# Shaping a nanobody interface on a bacterial corrinoid adenosyltransferase

The target, a bacterial corrinoid adenosyltransferase, has the sequence: MFYTGKGDNGTTSTFGSCDQRISKSSAVTEALGTLDEVNSFLGVVKMHTRAREMFVSGTEGTLFELVDAVQQNLFIVQAEVAGADKHIEEGKVVEIETLINAIEADLPPIKSFFVSGGTELTALVDFARTLSRRAERRVVAVTEEADTARGESPERVQKISKYTLAYLNRLSSLLYAIARQVNHKSGITEEQPHY

The starting nanobody (VHH) has the sequence: QVQLQESGGGLVQAGGSLRLSCTTSGFRSKPPSASWFRQAPGEEREFVGAINWDVDSTDYADSVKGRFTISRDNAKNTFYLQMNSLKTEDTAVYYCAKPRLFSGGRSPSEFDYWGQGTQVTVSS

This is the structural model for those sequences.
């Protein structure tokens, strides 16, 4: 059954609140919705990498494998935000930092903003980047709501690991780097905005 | 063809030192990291140590910390494992390993490329 009607009154359920409904507009609900959006859109990005093998600079892995790994890590983030006892480990933050550095080492210096696009894949990756930034802000809002709730109702604290926040922060930088790499490897000269 | 080849193993007395080499070829780029594992007879492969020079991350198994050091020579595409103060418990086949995409952690299942290994035997 692909729908139930249980969310029709503007509520949804979370992992830690079995059968308990919370508002779809709460910080947790907004974070889960935006995380689901970026994770689902990375599925579109991933399928666009299947047409030909595209390798991530400084590695022996493909762009498909990298996007798939990011999706898996985002499921961990979604579970944590939903209240499960899961989080991103420090090693995952080190991994993403290493990839960003490897990609940047293979690119010309970046000194200005660029108009998004170049190739279709580049445009999709850049859009995923903007979705990841919005999701990050919504997860930060969960921590701010938890801080307020802790002062009023300490037993209702939702805590997000610092490594999870660090990972989300690095994710937009990774997607930015990938977009620049795709254009560079495709022979695209990226354009600055006209003011 | 991606290849990893270990060398420098041998017989050494307890308390001695040995330096292992891992020569890499066929990789698309120079690797920013190195990982070493070992396997004693009848046991599973165990983590020895790893270093990622890009982020200054080091990790050594407790059993070797302070005695073993990983280094590299970029001009030769070679990683080294300097083993000092060797113990009979260090007797094993030593492997270097690399993943396809990430630096990997402590689990052998996170690694895709392995050398054939080099035997280190520490006598009492």
């Amino acid at each position: 059954m692909f729908y139930t009607g249980k969310g029709d009154n503007g509520t949804t359920s979370t992992f830690g609140s079995c059968d308990q409904r919370i508002s779809k507009s709460s910080a947790v609900t907004e974070a889960l919705g935006t995380l689901d959006e970026v994770n689902s859109f990375l599925g579109v990005v991933k399928m666009h990498t299947r047409a030909r093998e595209m390798f991530v600079s400084g590695t022996e892995g493909t762009l498909f494998e990298l996007v798939d790994a990011v999706q898996q890590n985002l499921f961990i983030v979604q579970a944590e935000v939903a209240g499960a006892d899961k989080h991103i480990e420090e090693g995952k933050v080190v991994e993403i930092e290493t990839l960003i550095n490897a990609i940047e080492a293979d690119l010309p210096p970046i000194k200005s903003f660029f108009v998004s696009g170049g190739t279709e894949l580049t445009a999709l990756v850049d859009f995923a980047r903007t979705l990841s930034r919005r999701a990050e802000r919504r997860v930060v809002a969960v921590t701010e709501e938890a801080d307020t709730a802790r002062g009023e109702s300490p037993e209702r604290v939702q805590k997000i690991s610092k490594y999870t926040l660090a990972y989300l922060n690095r994710l937009s930088s990774l997607l930015y780097a990938i977009a620049r790499q795709v254009n560079h490897k495709s022979g695209i000269t990226e354009e600055q905005p006209h003011y | 063809q991606v290849q990893l080849q270990e060398s420098g193993g041998g017989l050494v007395q307890a308390g001695g030192s040995l330096r292992l080499s891992c020569t890499t070829s066929g990789f698309r780029s120079k690797p920013p990291s190195a990982s070493w594992f070992r396997q004693a007879p009848g046991e599973e492969r165990e983590f020895v140590g790893a270093i990622n020079w890009d982020v200054d991350s080091t990790d050594y198994a407790d059993s070797v910390k302070g005695r073993f050091t990983i280094s590299r020579d970029n001009a030769k595409n070679t990683f080294y494992l300097q083993m000092n103060s060797l113990k009979t418990e260090d007797t094993a086949v030593y492997y270097c390993a690399k993943p396809r995409l990430f630096s990997g952690g402590r689990s052998p299942s996170e690694f895709d490329y392995w050398g054939q290994g080099t035997q280190v035997t520490v006598s009492s």

The site joins a target loop, spanning Phe55 to Thr62, to helical surfaces carrying Glu65, Leu66 and the stretch from Gly91 to Ala102. At the start, the binder's CDR1 lies against the loop, CDR2 reaches target Thr98, and CDR3 spans loop and helices. Residues are numbered sequentially along each chain, not by an antibody scheme.

All structures and effects on binding here are computed, not measured, and reflect how a structure prediction model judges the interface. Each variant is made from, and compared with, the best design so far, called the working design.

## The target loop and its adjoining helix

L101W enlarges a CDR3 leucine that nestles among target Val56, Thr59, Gly61, Glu65 and Leu66. Predicted binding is reduced, and the leucine stays. The variant cannot be placed reliably on the target, so its contacts are unknown, but an indole may be too bulky for this space.

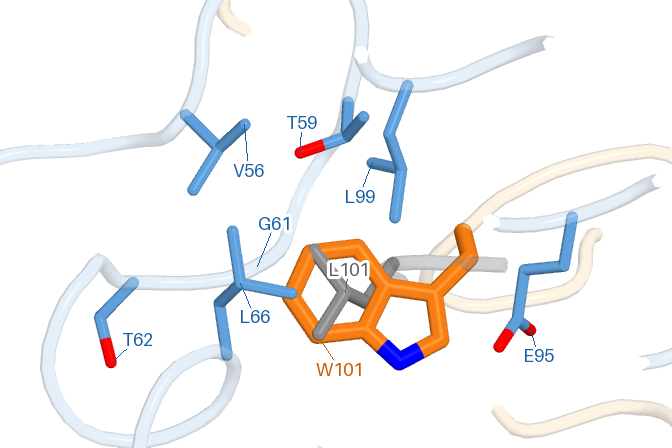
L101W near target Val56, Thr59 and Leu66, with the old side chain gray, the new one orange and target residues blue. Throughout, dashed lines are the polar contacts of just the one model drawn; the text goes by what most predictions agree on, which may be fewer bonds.

R28W+R100N replaces two binder arginines. Arg28 lies against target Phe55 and Glu60, while Arg100 hydrogen-bonds to the target backbone at Glu60 and Gly61 and forms a salt bridge with Glu65. The pair is computed to be strongly unfavorable and is discarded. No dependable binding geometry emerges. Removing positive charge beside two glutamates is a plausible cause, although neither edit is tested alone.

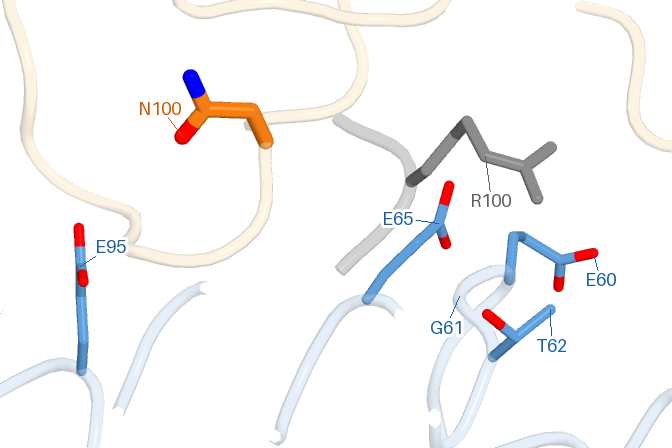
R100N near target Glu60, Gly61 and Glu65, with the variant superimposed on the earlier design's pose.

## The margins of CDR3 and CDR1

S103K puts lysine in place of a CDR3 serine that has no stable contact with the target. Predicted binding is essentially unchanged, so the serine remains. The lysine finds no partner either, suggesting that its charge stays in solvent.

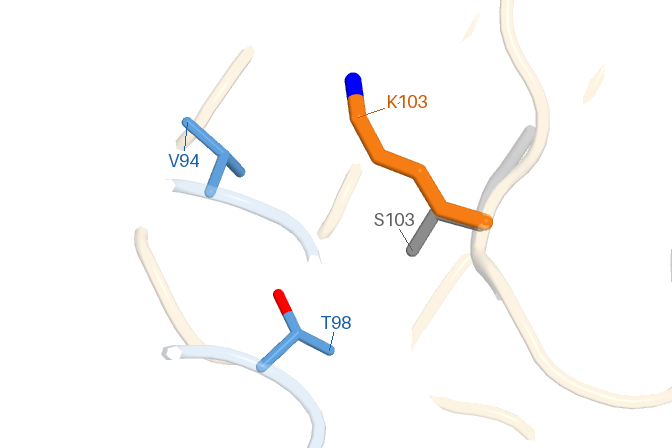
S103K with target Val94 and Thr98.

P32Y+S103G removes the same serine's side chain and alters a CDR1 proline that grazes target Thr98. The result is computed to be about neutral and is not retained. Binder Tyr32 rests on target Gly58, and Gly103 brushes target Glu95. These contacts may add little, or the edits may offset each other.

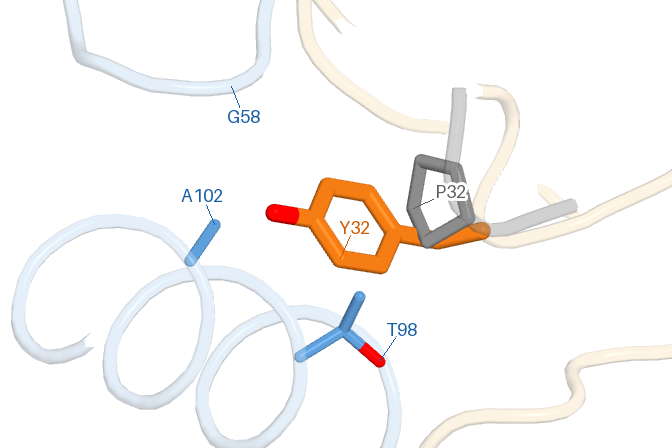
P32Y with target Gly58, Thr98 and Ala102.

S103T+G105N changes two CDR3 residues, neither in sustained contact with the target. Predicted binding is improved, and this becomes the working design. The new residues only skim the target, Thr103 at Glu95 and Asn105 at Glu89 and Lys92. However, binder Phe102 trades target Leu66, Ala69 and Glu95 for Thr59 and Thr98, and binder Asn52 settles against Thr98. Adding a branched side chain and replacing a flexible glycine may therefore act by reshaping CDR3.

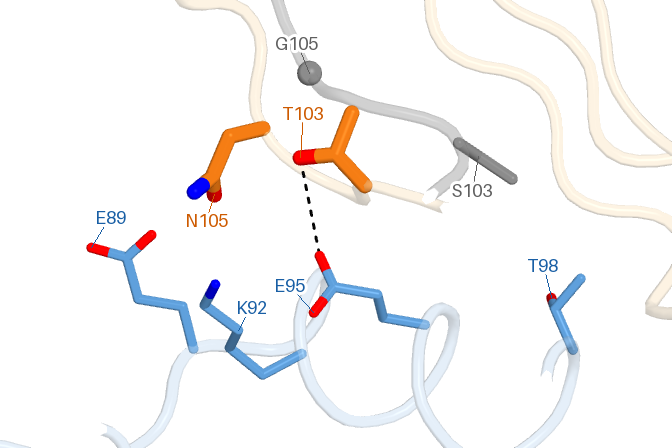
S103T+G105N with target Glu89, Lys92, Glu95 and Thr98.

## The helix around target Thr98

In N52P+G104P, prolines replace CDR2 Asn52, which hydrogen-bonds to target Thr98, and CDR3 Gly104, which lightly meets target Gly91 and Glu95. This combination is computed to be unfavorable and is dropped. Neither proline holds a contact, and binder Ser29 loses its hydrogen bond to target Gly58. Proline restricts the backbone and cannot donate a hydrogen bond, which could matter at either position.

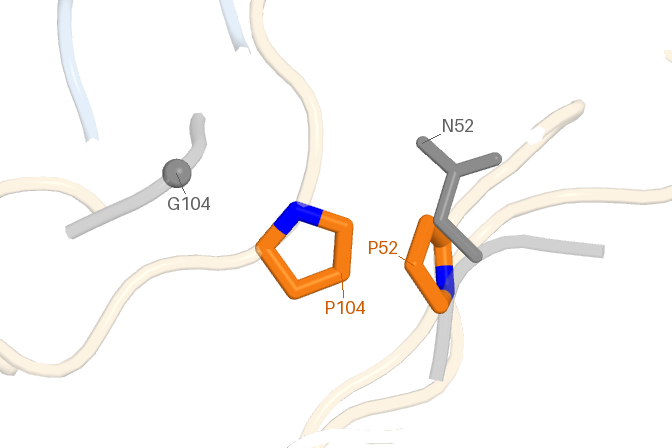
N52P+G104P, with the earlier binder superimposed on the new pose.

N52H changes only the asparagine bonded to target Thr98. With predicted binding about the same, the working design keeps Asn52. The histidine makes just a glancing contact with Thr98, which implies that this hydrogen bond is dispensable.

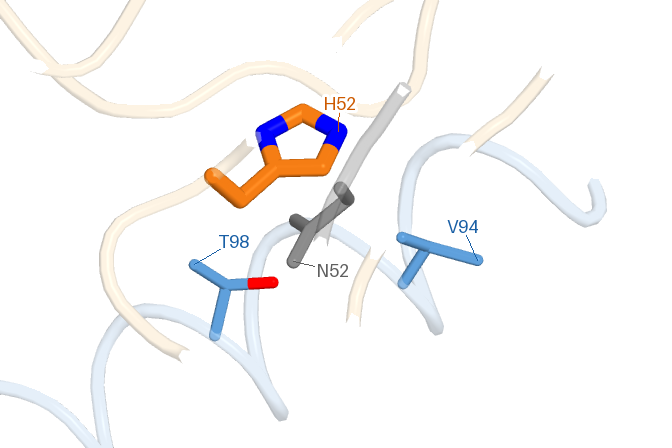
N52H with target Val94 and Thr98.

D54N+G104R alters two binder residues at the fringe of contact, Asp54 by target Asn101 and Ala102, and Gly104 by target Gly91 and Glu95. Predicted binding is greatly improved, and both edits are carried forward. Asn54 hydrogen-bonds to the backbone of target Thr98 and, through its own backbone, to Asn101. Arg104 lies along target Gly91, Val94 and Glu95, with a backbone hydrogen bond to Glu95. Besides adding contacts, both edits make the binder more positive, which probably suits this glutamate-bearing helix.

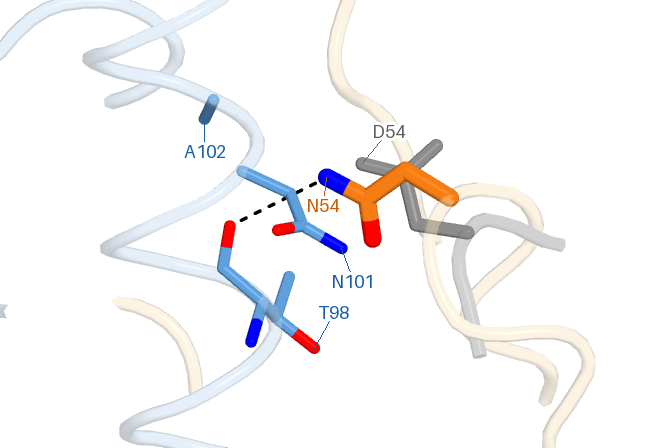
D54N with target Thr98, Asn101 and Ala102.

N52S+F102Y shortens binder Asn52, now touching target Val94 and Thr98, and adds a hydroxyl to Phe102, which sits against target Thr59, Thr98, Leu99 and Ala102. Predicted binding is effectively unchanged, and neither edit is kept. Ser52 preserves the hydrogen bond to target Thr98, while Tyr102 meets Val94, Glu95 and Thr98, apparently exchanging one packing arrangement for a comparable one.

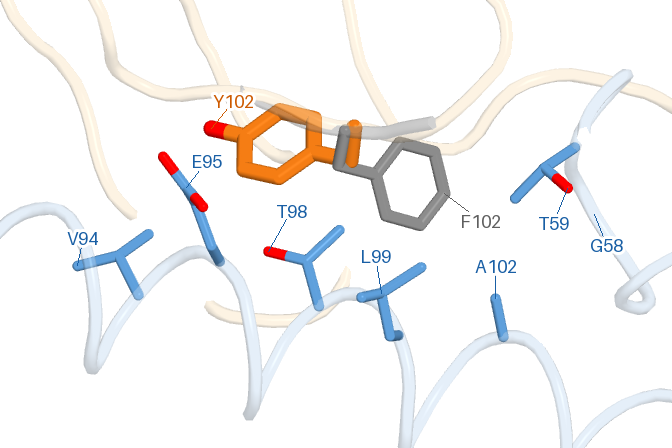
F102Y among target Thr59, Val94, Glu95, Thr98 and Leu99.

## Contacts across loop and helix

G26A+F102L replaces that same phenylalanine together with a CDR1 glycine in faint contact with target Glu60. A large reduction in predicted binding rules the variant out. Ala26 has no lasting contact, and Leu102 keeps only target Thr98 and Leu99. Binder Trp53 gains contact with Thr98, but Ser29 and Asn52 lose their hydrogen bonds to the target. Either altered packing at 102 or a disturbed CDR1 backbone could be responsible.

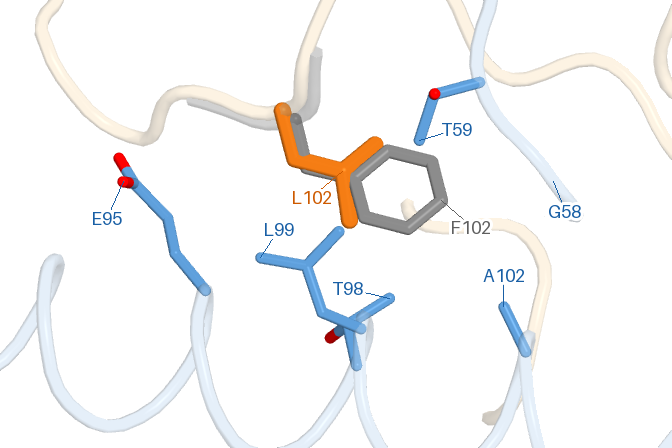
F102L among target Thr59, Thr98, Leu99 and Ala102.

F27K+R28H changes adjacent CDR1 residues. Phe27 leans on target Glu60, while Arg28 touches Phe55 and holds Glu60 by a backbone hydrogen bond and, in this working design, a salt bridge. The edits are computed to be highly unfavorable and are left behind. The binder's placement becomes uncertain. Since lysine supplies a positive charge, the target loop seems to need suitable shape and packing as well.

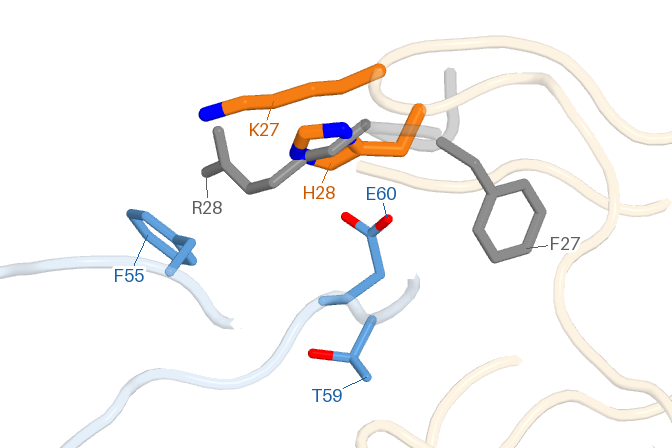
F27K+R28H near target Phe55, Thr59 and Glu60, with the variant overlaid on the earlier design's pose.

V55G+R104G strips the side chains from binder Val55, which contacts target Glu97, and Arg104, which covers target Gly91, Val94 and Glu95. Predicted binding is sharply reduced, so both residues stay. Neither glycine engages the target, and binder Asn52 also lets go, although Trp53 reaches target Ala102 and Ala105. Lost helix packing and greater loop flexibility are likely contributors.

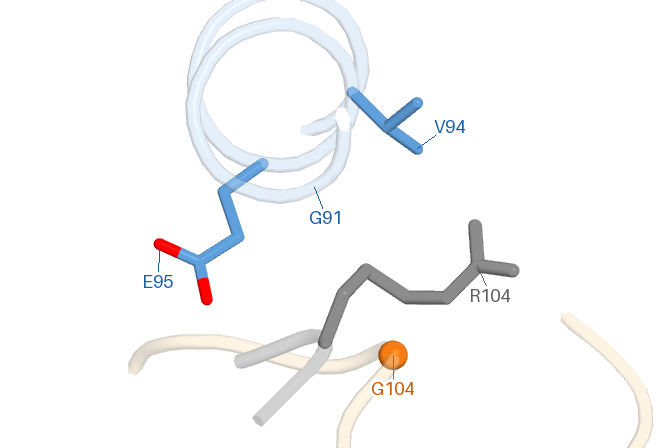
R104G with target Gly91, Val94 and Glu95.

P32N+F102P replaces binder Pro32, by now resting on target Thr98, and Phe102, which contacts target Thr59, Thr98, Leu99 and Ala102. The pair is computed to be favorable and enters the working design. Asn32 has no steady partner, while Pro102 retains all those neighbors except Ala102. Binder Ser29 gains packing against target Gly58, and Val55 against Thr98, whereas Asn52 disengages. A large side chain at 102 thus appears unnecessary. Proline might stabilize a CDR3 shape that leucine does not, or the benefit may come from freeing CDR1.

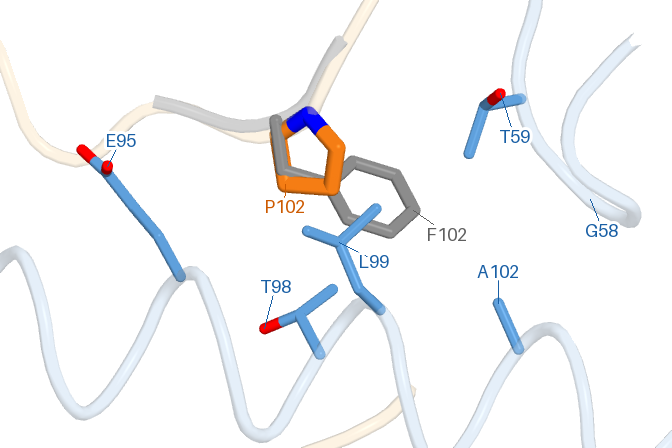
F102P among target Thr59, Thr98, Leu99 and Ala102.

S33E introduces a carboxylate at a CDR1 position with no persistent target contact. Predicted binding is improved, and the edit is adopted. Glu33 also stays off the target, so direct contact does not explain the gain. The effect may be conformational, since binder Asn32 now hydrogen-bonds to the backbone of target Gly58, and Asn52 returns to target Val94 and Thr98.

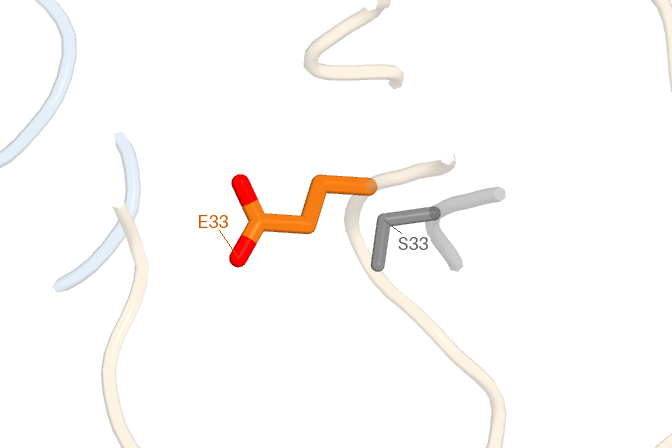
S33E in the binder, with no target residue near enough to be drawn.

R104F substitutes an aromatic ring for the arginine lying along target Gly91, Val94 and Glu95. Here predicted binding is reduced, and arginine is retained. Phe104 keeps the backbone hydrogen bond to Glu95, but its packing is confined to Gly91 and Val94. Binder Asn32, Asn52 and Asn54 also lose contacts. A long, positive side chain probably complements target Glu95 better than a neutral ring.

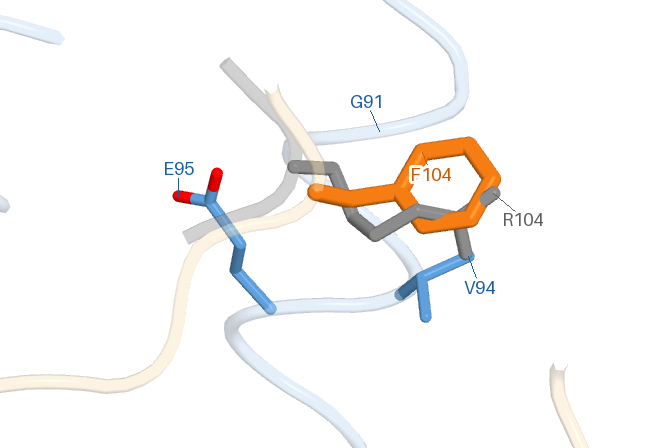
R104F with target Gly91, Val94 and Glu95.

## The interface as a whole

The best design overall carries P32N+S33E+D54N+F102P+S103T+G104R+G105N. Its predicted binding is greatly improved over the start, and its interface is modelled with confidence.

Its sequence is: QVQLQESGGGLVQAGGSLRLSCTTSGFRSKPNEASWFRQAPGEEREFVGAINWNVDSTDYADSVKGRFTISRDNAKNTFYLQMNSLKTEDTAVYYCAKPRLPTRNRSPSEFDYWGQGTQVTVSS

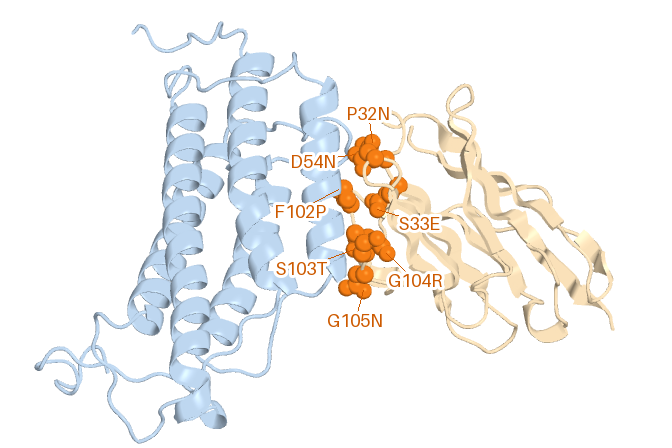
The final complex, with the target pale blue, the binder pale orange and side chains that differ from the start as orange spheres.

At the target loop and the adjoining Glu65, the predictions favor keeping the binder's aromatic Phe27, positive Arg28 and Arg100, and aliphatic Leu101. Along the target helix, they favor neutral, hydrogen-bonding Asn54, a packing side chain such as Val55, and the long, cationic Arg104. Pro102, Thr103 (which ends up hydrogen-bonded to target Glu95), Asn105, Asn32 and Glu33 may help by shaping the binder's loops, while position 52 tolerates serine or histidine. Only the preferences at 33, 101 and 104 are isolated by single edits.

The predictions argue against tryptophan at binder position 101 and phenylalanine at 104. From the paired edits, they also disfavor replacing Arg28 along with Phe27 or Arg100, prolines at 52 and 104, glycines at 55 and 104, and alanine at 26 combined with leucine at 102.